# Designing a nanobody against spliceosomal protein DIB1

Target, DIB1: MGSAMLQHLPSAWHVDQAILSEETRLVVLRFGSDAEPSCMAMDEQLFRIADLVRNFATIYLVDNKQVPDFNCMYEIYDPCTVMFFWRNKHMQVDFGTGNNNKINFAVGDKAELVDILEVVYRGARKGKGLVVSPKDYSTKWMY

Starting nanobody (VHH): EVQLVESGGGLVQAGGSLRLSCVASGITDGLRVMAWYRQPPGNERDWVATIMRRLTFYADSVKGRFTVSRDNAKNTLYLQMNSLEPEDTATYYCWDVSRDIWGQGTLVTVSS

Predicted starting complex, target first:
């Protein structure tokens, strides 16, 4: 199970430290619960690509009941939410969904997820705070 | 129906070079995200390199010595391996990430 194979951040302090500690890699945070079916699916995809992207991205899981500190600030109300940070800044991505702050929909396959990470990484390196997703997700079912 | 076939492995002395190929058959859309992995004798598969739309990345152990590339007209992924060391001895596999398909592998043996 992919969730068991990924690193968990057990407190708000750990989340802050993870976001602060990376100068050259994206921080990818999945908020939710290992017990949620949508998180199980997302976590399997994240686990399968973790090696492929480890030189430019690091992936952490956050149980948003155990660590509720970010829920109100980022409106984390979906069962599964993926967010990106670069050098302590929240990265926004225009997915065509009207919500630039997070992935709150199922991603079709592992390569789509890698494509998203690549675009976010390249934009972040150029100093952008908002990038455009390589694929339009406006027709995706949101959680 | 999509198949990946690696080739170009063999026996080479330390300091030598090899170029591996991974030919994809049954593809109509070209290659997307591809990776090379290797499995040393008696060990687990280790990530070697990833090629994406714009960027390439390498494991620290091969950075500066290996170069991944592709030829989309031939649906072929390459791994140029220079300055080979005995620790590079492994079966090398290509992986089509989106299709989740692995090749059969090609053995590289680096003698001291």
């Amino acid at each position: 199970m992919g969730s068991a194979m990924l690193q968990h951040l057990p407190s708000a302090w750990h989340v802050d430290q993870a976001i602060l500690s990376e100068e050259t890699r994206l921080v990818v945070l999945r908020f939710g619960s290992d017990a949620e079916p949508s998180c199980m699916a997302m976590d399997e995809q994240l686990f399968r690509i973790a090696d492929l992207v480890r030189n430019f991205a690091t992936i952490y899981l956050v149980d948003n009941k155990q660590v509720p500190d970010f829920n109100c600030m980022y409106e984390i109300y979906d069962p599964c939410t993926v967010m990106f940070f670069w050098r302590n800044k929240h990265m926004q991505v225009d997915f065509g969904t009207g919500n630039n702050n997070k992935i709150n929909f199922a991603v079709g396959d592992k390569a789509e997820l890698v494509d998203i990470l690549e675009v976010v990484y390249r934009g972040a390196r150029k100093g952008k705070g908002l990038v455009v997703s390589p694929k339009d997700y406006s027709t995706k079912w949101m959680y | 129906e999509v198949q990946l076939v690696e080739s170009g492995g063999g026996l080479v002395q330390a300091g030598g070079s090899l170029r591996l190929s991974c030919v994809a058959s049954g593809i109509t859309d070209g290659l997307r995200v591809m990776a090379w992995y290797r499995q040393p004798p008696g060990n687990e598969r280790d990530w070697v390199a990833t090629i994406m739309r714009r960027l390439t990345f390498y494991a620290d152990s091969v950075k500066g010595r290996f170069t991944v590339s592709r030829d989309n007209a031939k649906n072929t992924l390459y791994l140029q391996m220079n300055s080979l060391e005995p620790e590079d001895t492994a079966t090398y596999y290509c992986w089509d990430v989106s299709r989740d398909i692995w090749g059969q592998g090609t053995l590289v043996t680096v003698s001291s």

Numbering runs sequentially along each chain and follows no antibody scheme. All structures and binding outcomes here are computed predictions, not measurements.

## The site

DIB1 offers a mostly helical surface, where nonpolar Leu52, Ala111 and Val114 lie among charged Arg48, Lys110, Asp115, Glu118 and Arg122. Its loops contribute Asn55, Phe56 and Asp109. The starting binder meets this surface with its three binding loops, CDR1 to CDR3, and its framework residues Tyr37 and Trp47.

Each mutant is made from and compared with the current lead, which at first is the starting nanobody.

## CDR1 and CDR2 along the target helix

Does changing valine 33 to phenylalanine in the binder's CDR1 leave DIB1 more firmly bound than the current lead does?

Result: No, it is predicted to be held far less firmly. Val33 rests against target Ala111 and Val114, whereas the mutant has no reliable modelled placement. The ring may be too large for this space.

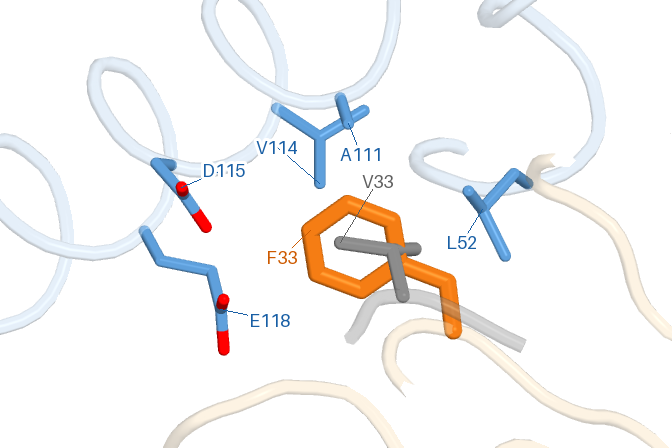
Valine 33 to phenylalanine near target Ala111 and Val114, with the old side chain gray, the new one orange and target residues blue. In every panel, a dashed line is a polar contact in that particular model; the description keeps to bonds found in a majority of the models.

Should leucine 55 to phenylalanine, in CDR2, be considered a downgrade from the current lead?

Result: Yes, a predicted downgrade. Leu55 fits against target Glu118, Tyr121 and Arg122, and its backbone hydrogen-bonds to that glutamate. The mutant's position on DIB1 is uncertain, but a rigid, flat ring plausibly fits less well than branched leucine.

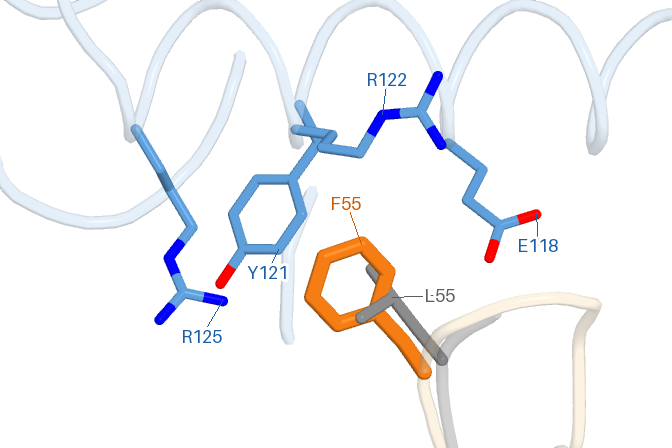
Leucine 55 to phenylalanine beside target Glu118, Tyr121, Arg122 and Arg125.

A quick check on leucine 55 to phenylalanine together with valine 97 to isoleucine in CDR3: gain, loss or wash?

Result: A large predicted loss. Val97 touches target Leu52 and Lys110, and no dependable complex emerges once it and Leu55 are enlarged. Since the Phe55 change alone costs less, isoleucine seems to add harm in this pairing, perhaps through crowding by its extra carbon.

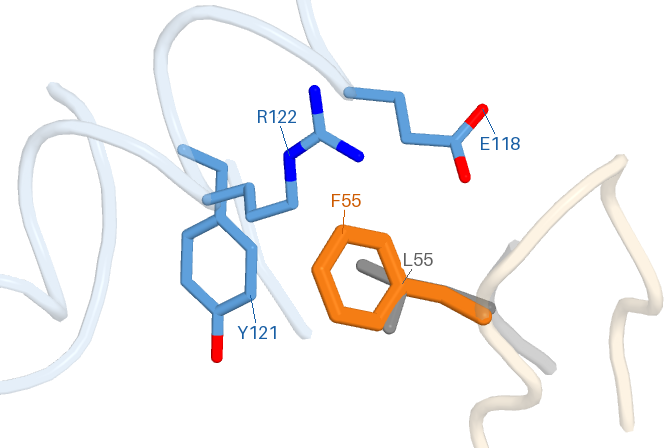
Leucine 55 to phenylalanine with target Glu118, Tyr121 and Arg122.

Does the CDR2 mutant with arginine 53 to glutamate and arginine 54 to tyrosine bind less well than the current lead?

Result: No, it is predicted to bind about as well, and the lead stays. Both positions keep their backbone hydrogen bonds to target Glu118, which may explain the tolerance. Tyr54 lies against target Glu118 and Arg122 and removes a positive charge close to the latter, while Glu53 brings a negative charge toward an acidic stretch. The effects could be small or could cancel.

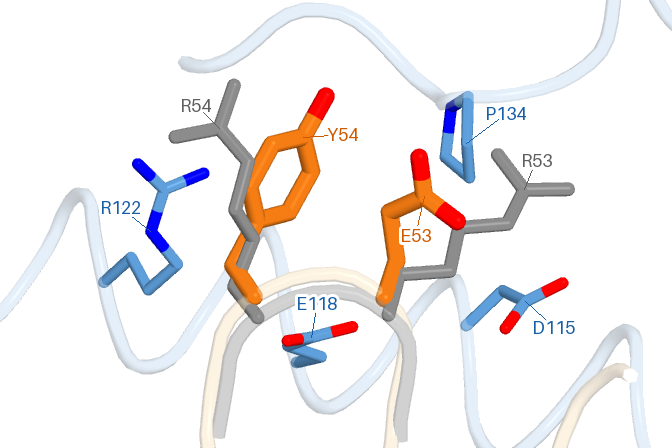
Arginine 53 to glutamate and arginine 54 to tyrosine near target Asp115, Glu118 and Arg122.

## Around target Leu52, Asn55 and Lys110

Does pairing arginine 54 to lysine in CDR2 with aspartate 100 to glycine in CDR3 give a firmer hold than the current lead's?

Result: No, a far weaker one is predicted, with no clear binding arrangement. Asp100 forms salt bridges with target Arg48 and Lys110, which glycine cannot make. That is a plausible cause, since lysine preserves the charge at binder position 54, but neither change is tested alone.

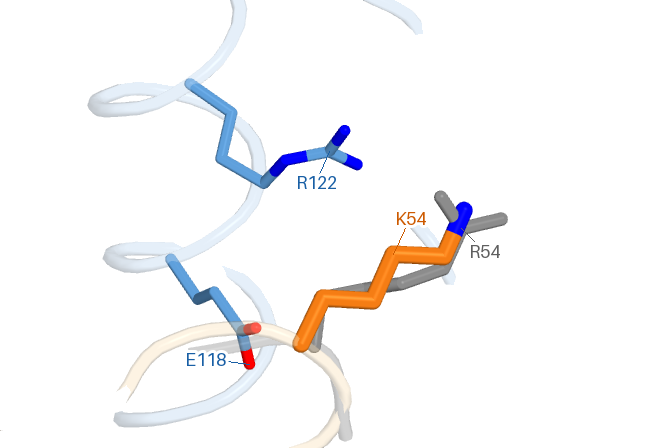
Arginine 54 to lysine beside target Glu118 and Arg122.

Is tyrosine 58 to arginine, in CDR2, a step down from the current lead?

Result: No, essentially a lateral move in predicted binding, and it is not adopted. Tyrosine and arginine both only graze target Asn55, so this side chain probably contributes little.

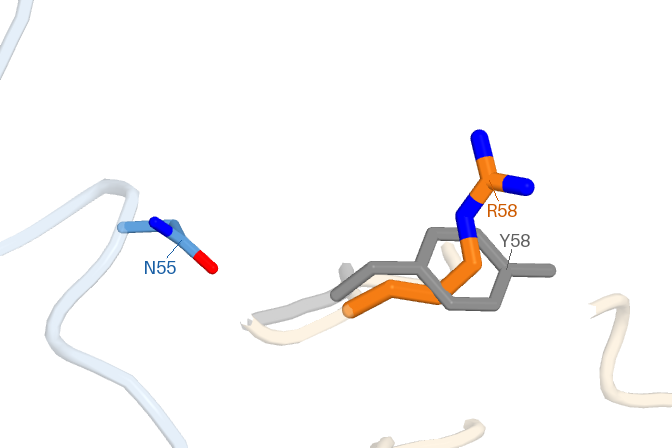
Tyrosine 58 to arginine next to target Asn55.

Take alanine 35 to threonine in CDR1: gain, loss or wash?

Result: A predicted loss. Ala35 makes only glancing contact with target Leu52, and the mutant cannot be placed with confidence. So slight a contact does not explain the result, though there may be little room for a branched, polar side chain.

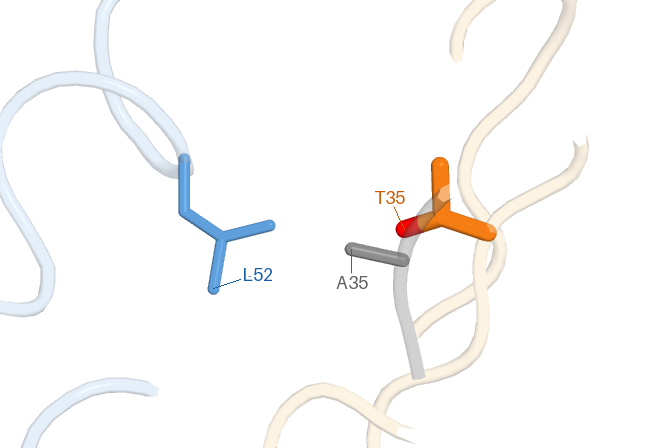
Alanine 35 to threonine next to target Leu52.

## The helix face and its neighboring loops

Does changing valine 33 to alanine in CDR1 make the nanobody bind less well than the current lead?

Result: Yes, far less well in the prediction, which settles on no trustworthy complex. Alanine lacks the two methyl groups with which valine can reach target Ala111 and Val114. Since phenylalanine also fares badly, the position appears to need an intermediate size.

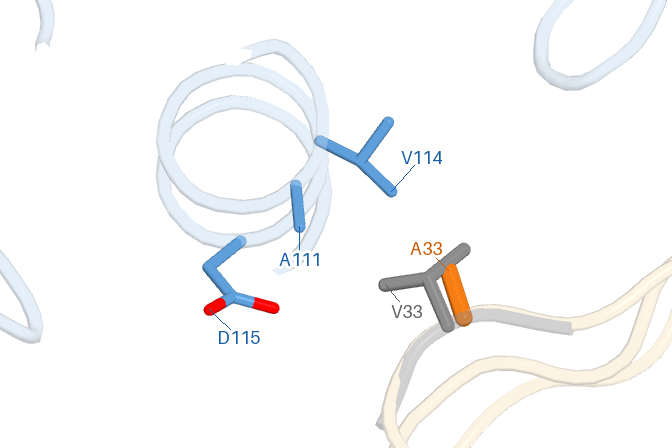
Valine 33 to alanine with target Ala111, Val114 and Asp115.

With arginine 54 to glycine and leucine 55 to phenylalanine in CDR2, is DIB1 held more firmly than by the current lead?

Result: No, it is expected to be held far less firmly. Both original residues touch target Arg122 and hydrogen-bond through their backbones to target Glu118; the mutant's contacts are unresolved. The loss exceeds that from Phe55 alone, suggesting that glycine gives up useful packing or loosens the loop.

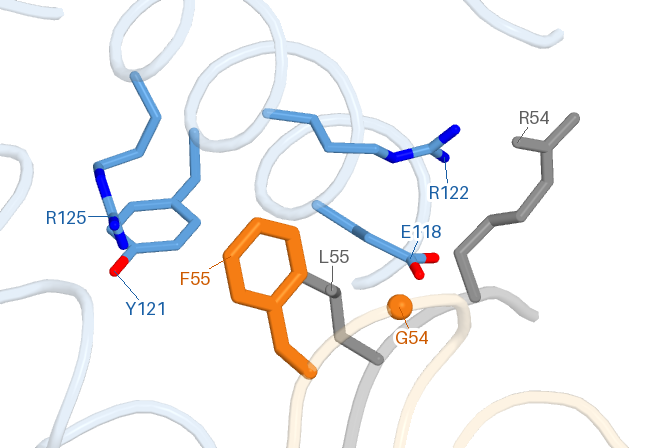
Arginine 54 to glycine and leucine 55 to phenylalanine near target Glu118, Tyr121 and Arg122.

Should phenylalanine 57 to leucine in CDR2, combined with aspartate 100 to proline in CDR3, count as a downgrade from the current lead?

Result: Yes, a computed downgrade, without a well-defined complex. Phe57 lies against target Asn55, Phe56 and Tyr121, which leucine may cover differently. Proline cannot replace the salt bridges of Asp100 and also restricts the backbone. Either change could be responsible.

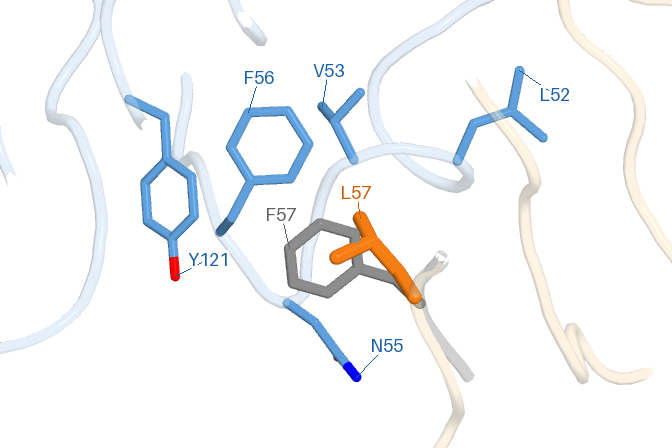
Phenylalanine 57 to leucine among target Leu52, Asn55, Phe56 and Tyr121.

What about serine 98 to proline in CDR3: gain, loss or wash?

Result: A large predicted loss. Ser98 only brushes target Asp109 and Ala111, yet the mutant finds no convincing fit. Those contacts hardly account for this; proline may instead distort a loop whose Val97 and Asp100 both engage DIB1.

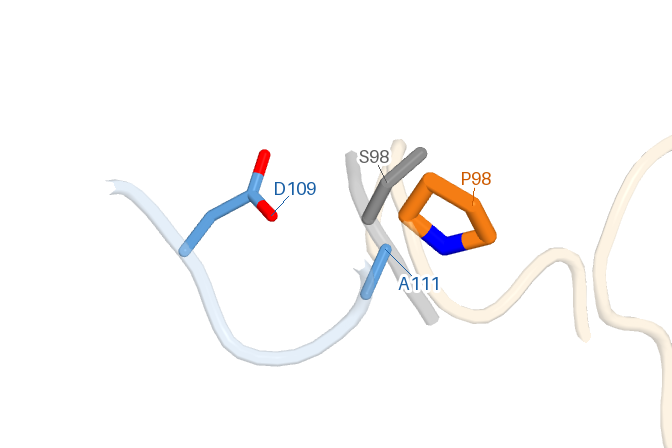
Serine 98 to proline near target Asp109 and Ala111.

## The surface around target Asp115

Does the mutant with arginine 32 to tryptophan in CDR1 and arginine 53 to lysine in CDR2 bind less well than the current lead?

Result: No, it is predicted to bind better, and it becomes the current lead. The salt bridges from Arg32 to target Asp109 and Asp115 give way to tryptophan packing against target Leu52, Lys110, Ala111 and Val114. Binder position 53 trades its backbone bond to target Glu118 for a salt bridge with target Asp115.

The binder also shifts: its Arg54 now pairs with target Asp115, its Val33 moves from target Ala111 and Val114 to Leu52, and its Trp47 leaves target Asp51. Covering nonpolar surface while keeping that Asp115 paired may explain the gain, but neither change can be credited alone.

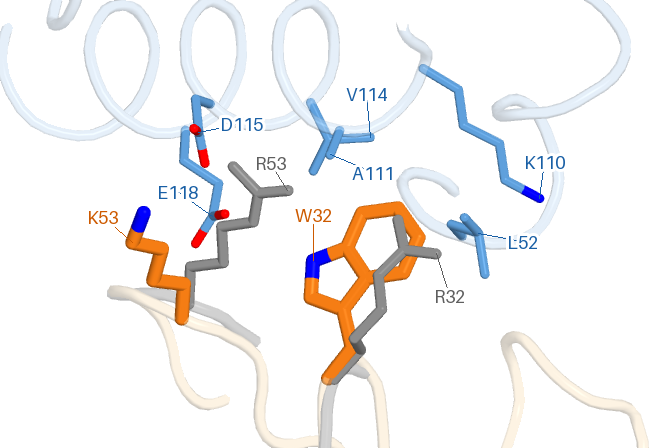
Arginine 32 to tryptophan and arginine 53 to lysine near target Leu52, Val114 and Asp115, with the old binder laid onto the new pose.

Do lysine 53 to asparagine and arginine 54 to histidine, both in CDR2, secure DIB1 more firmly than the current lead does?

Result: No, the modelled hold is far weaker, and the mutant's placement is unclear. In the lead, Lys53 forms a salt bridge with target Asp115, and binder Arg54 with target Asp115 and Glu118. Two shorter, largely neutral side chains probably forfeit these attractions without adequate packing in return.

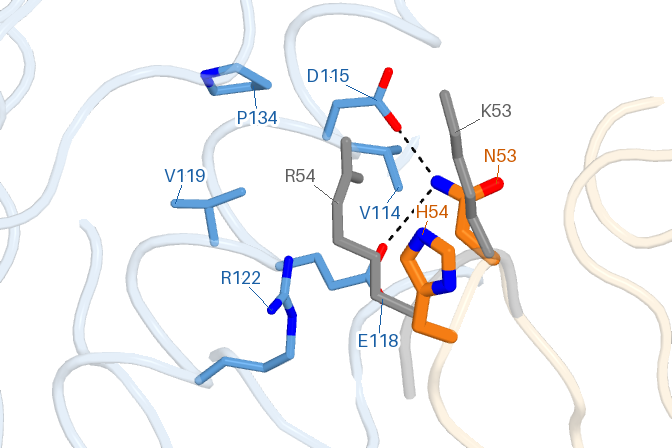
Lysine 53 to asparagine and arginine 54 to histidine near target Asp115, Glu118, Val119 and Arg122.

## CDR2 against target Leu52 to Phe56

Is phenylalanine 57 to glutamate, in CDR2, a downgrade from the current lead?

Result: No, it is a large predicted upgrade, and Glu57 joins Trp32 and Lys53 in the lead. Glutamate gives up the ring's contact with target Tyr121 but stays against target Asn55 and Phe56, adding a hydrogen bond to the asparagine. A carboxylate is a good hydrogen-bond acceptor, which may suit this polar loop better than phenylalanine or leucine does.

The binder shifts again. Its Trp32 leaves target Leu52, Lys110 and Val114 for Glu112 and Asp115, and its Val33 regains target Ala111, so the benefit may extend beyond one bond.

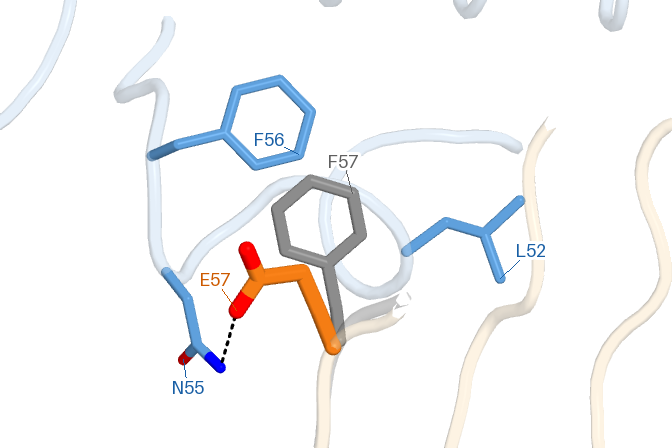
Phenylalanine 57 to glutamate by target Leu52, Asn55 and Phe56, with the old binder laid onto the new pose.

A quick check on threonine 50 to serine in CDR2: gain, loss or wash?

Result: A large predicted loss. Thr50 hydrogen-bonds to the backbone of target Leu52 and nestles against that residue. Serine retains the hydroxyl, yet yields no reliable complex. The missing methyl group may supply packing or keep the hydroxyl properly aimed.

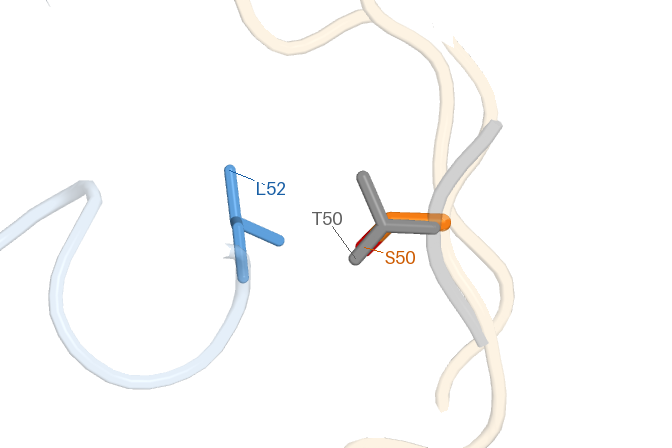
Threonine 50 to serine beside target Leu52, with the mutant laid onto the earlier design's pose.

## The stretch from target Asp109 to Arg122

Does combining tryptophan 32 to histidine in CDR1 with serine 98 to tyrosine in CDR3 weaken binding relative to the current lead?

Result: Yes, predicted binding is far weaker, and the new contacts cannot be established. In the lead, Trp32 covers target Ala111, Glu112 and Asp115, while Ser98 now hydrogen-bonds to target Asp109. Histidine offers less surface and tyrosine may be too bulky, but their shares of the loss are unknown.

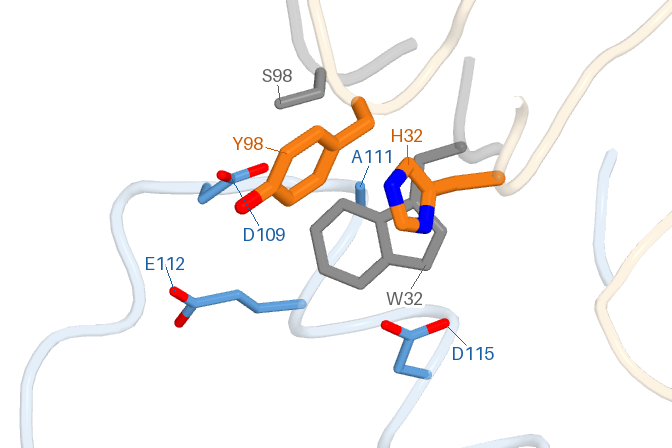
Tryptophan 32 to histidine and serine 98 to tyrosine near target Asp109, Ala111, Glu112 and Asp115.

Does arginine 54 to tyrosine in CDR2, on its own, leave DIB1 more firmly bound than the current lead does?

Result: Yes, a firmer hold is predicted, and the change is kept. Binder Arg54 has salt bridges with target Asp115 and Glu118 but sits close to positively charged target Arg122. Tyrosine loses the bridges while retaining the packing on target Glu118 and Arg122 and the backbone bond to that glutamate. Binder Lys53 gains a backbone bond there too.

Relieving repulsion while preserving a large side chain may outweigh the lost bridges. The same change made no clear difference earlier, when it came with Glu53 and without Trp32 or Glu57, so its value seems to depend on context.

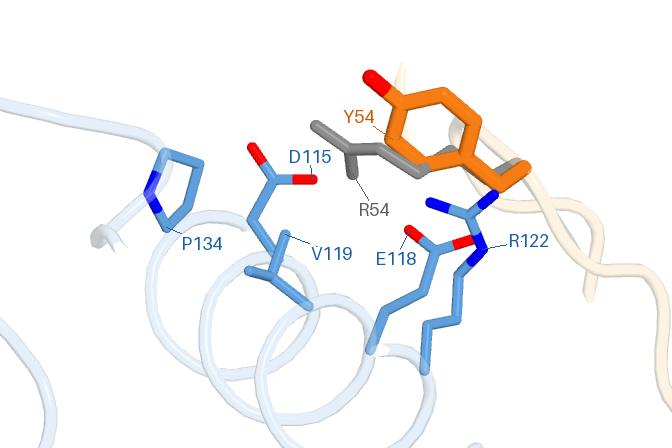
Arginine 54 to tyrosine among target Asp115, Glu118, Val119 and Arg122.

## The whole interface

The best design overall carries arginine 32 to tryptophan, arginine 53 to lysine, arginine 54 to tyrosine and phenylalanine 57 to glutamate. It is predicted to bind far better than the starting nanobody, with a confidently modelled interface.

Final sequence: EVQLVESGGGLVQAGGSLRLSCVASGITDGLWVMAWYRQPPGNERDWVATIMKYLTEYADSVKGRFTVSRDNAKNTLYLQMNSLEPEDTATYYCWDVSRDIWGQGTLVTVSS

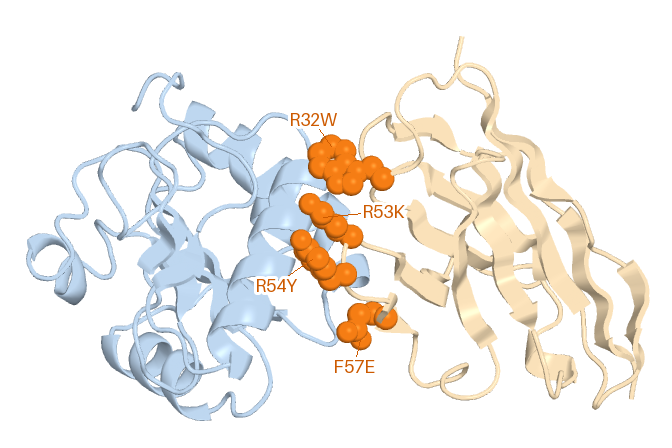
The final complex, with DIB1 pale blue, the binder pale orange and the side chains that differ from the start as orange spheres.

Along DIB1's helix, the predictions favor a broad aromatic side chain at binder position 32, introduced together with Lys53, and a mid-sized valine at 33. Binder positions 53 to 55 hold target Glu118 through their backbones, with tyrosine favored at 54 in this setting and leucine at 55. Facing target Asn55, the preferred residue at binder position 57 is hydrogen-bonding glutamate.

Target Leu52 is surrounded by binder Tyr37, Trp47, Thr50, Trp95 and Val97, and binder Met52 covers target Phe56 and Val114, though of these binder residues only Thr50 and Val97 are varied. In CDR3, the predictions favor keeping small Ser98 beside target Asp109 and acidic Asp100 against target Arg48 and Lys110, with the evidence for Asp100 coming from paired changes.

They disfavor resizing binder Val33, enlarging its Ala35 or Leu55, trimming its Thr50 or putting proline at position 98. Salt bridges are best judged individually, since several are given up on the way to stronger predicted binding.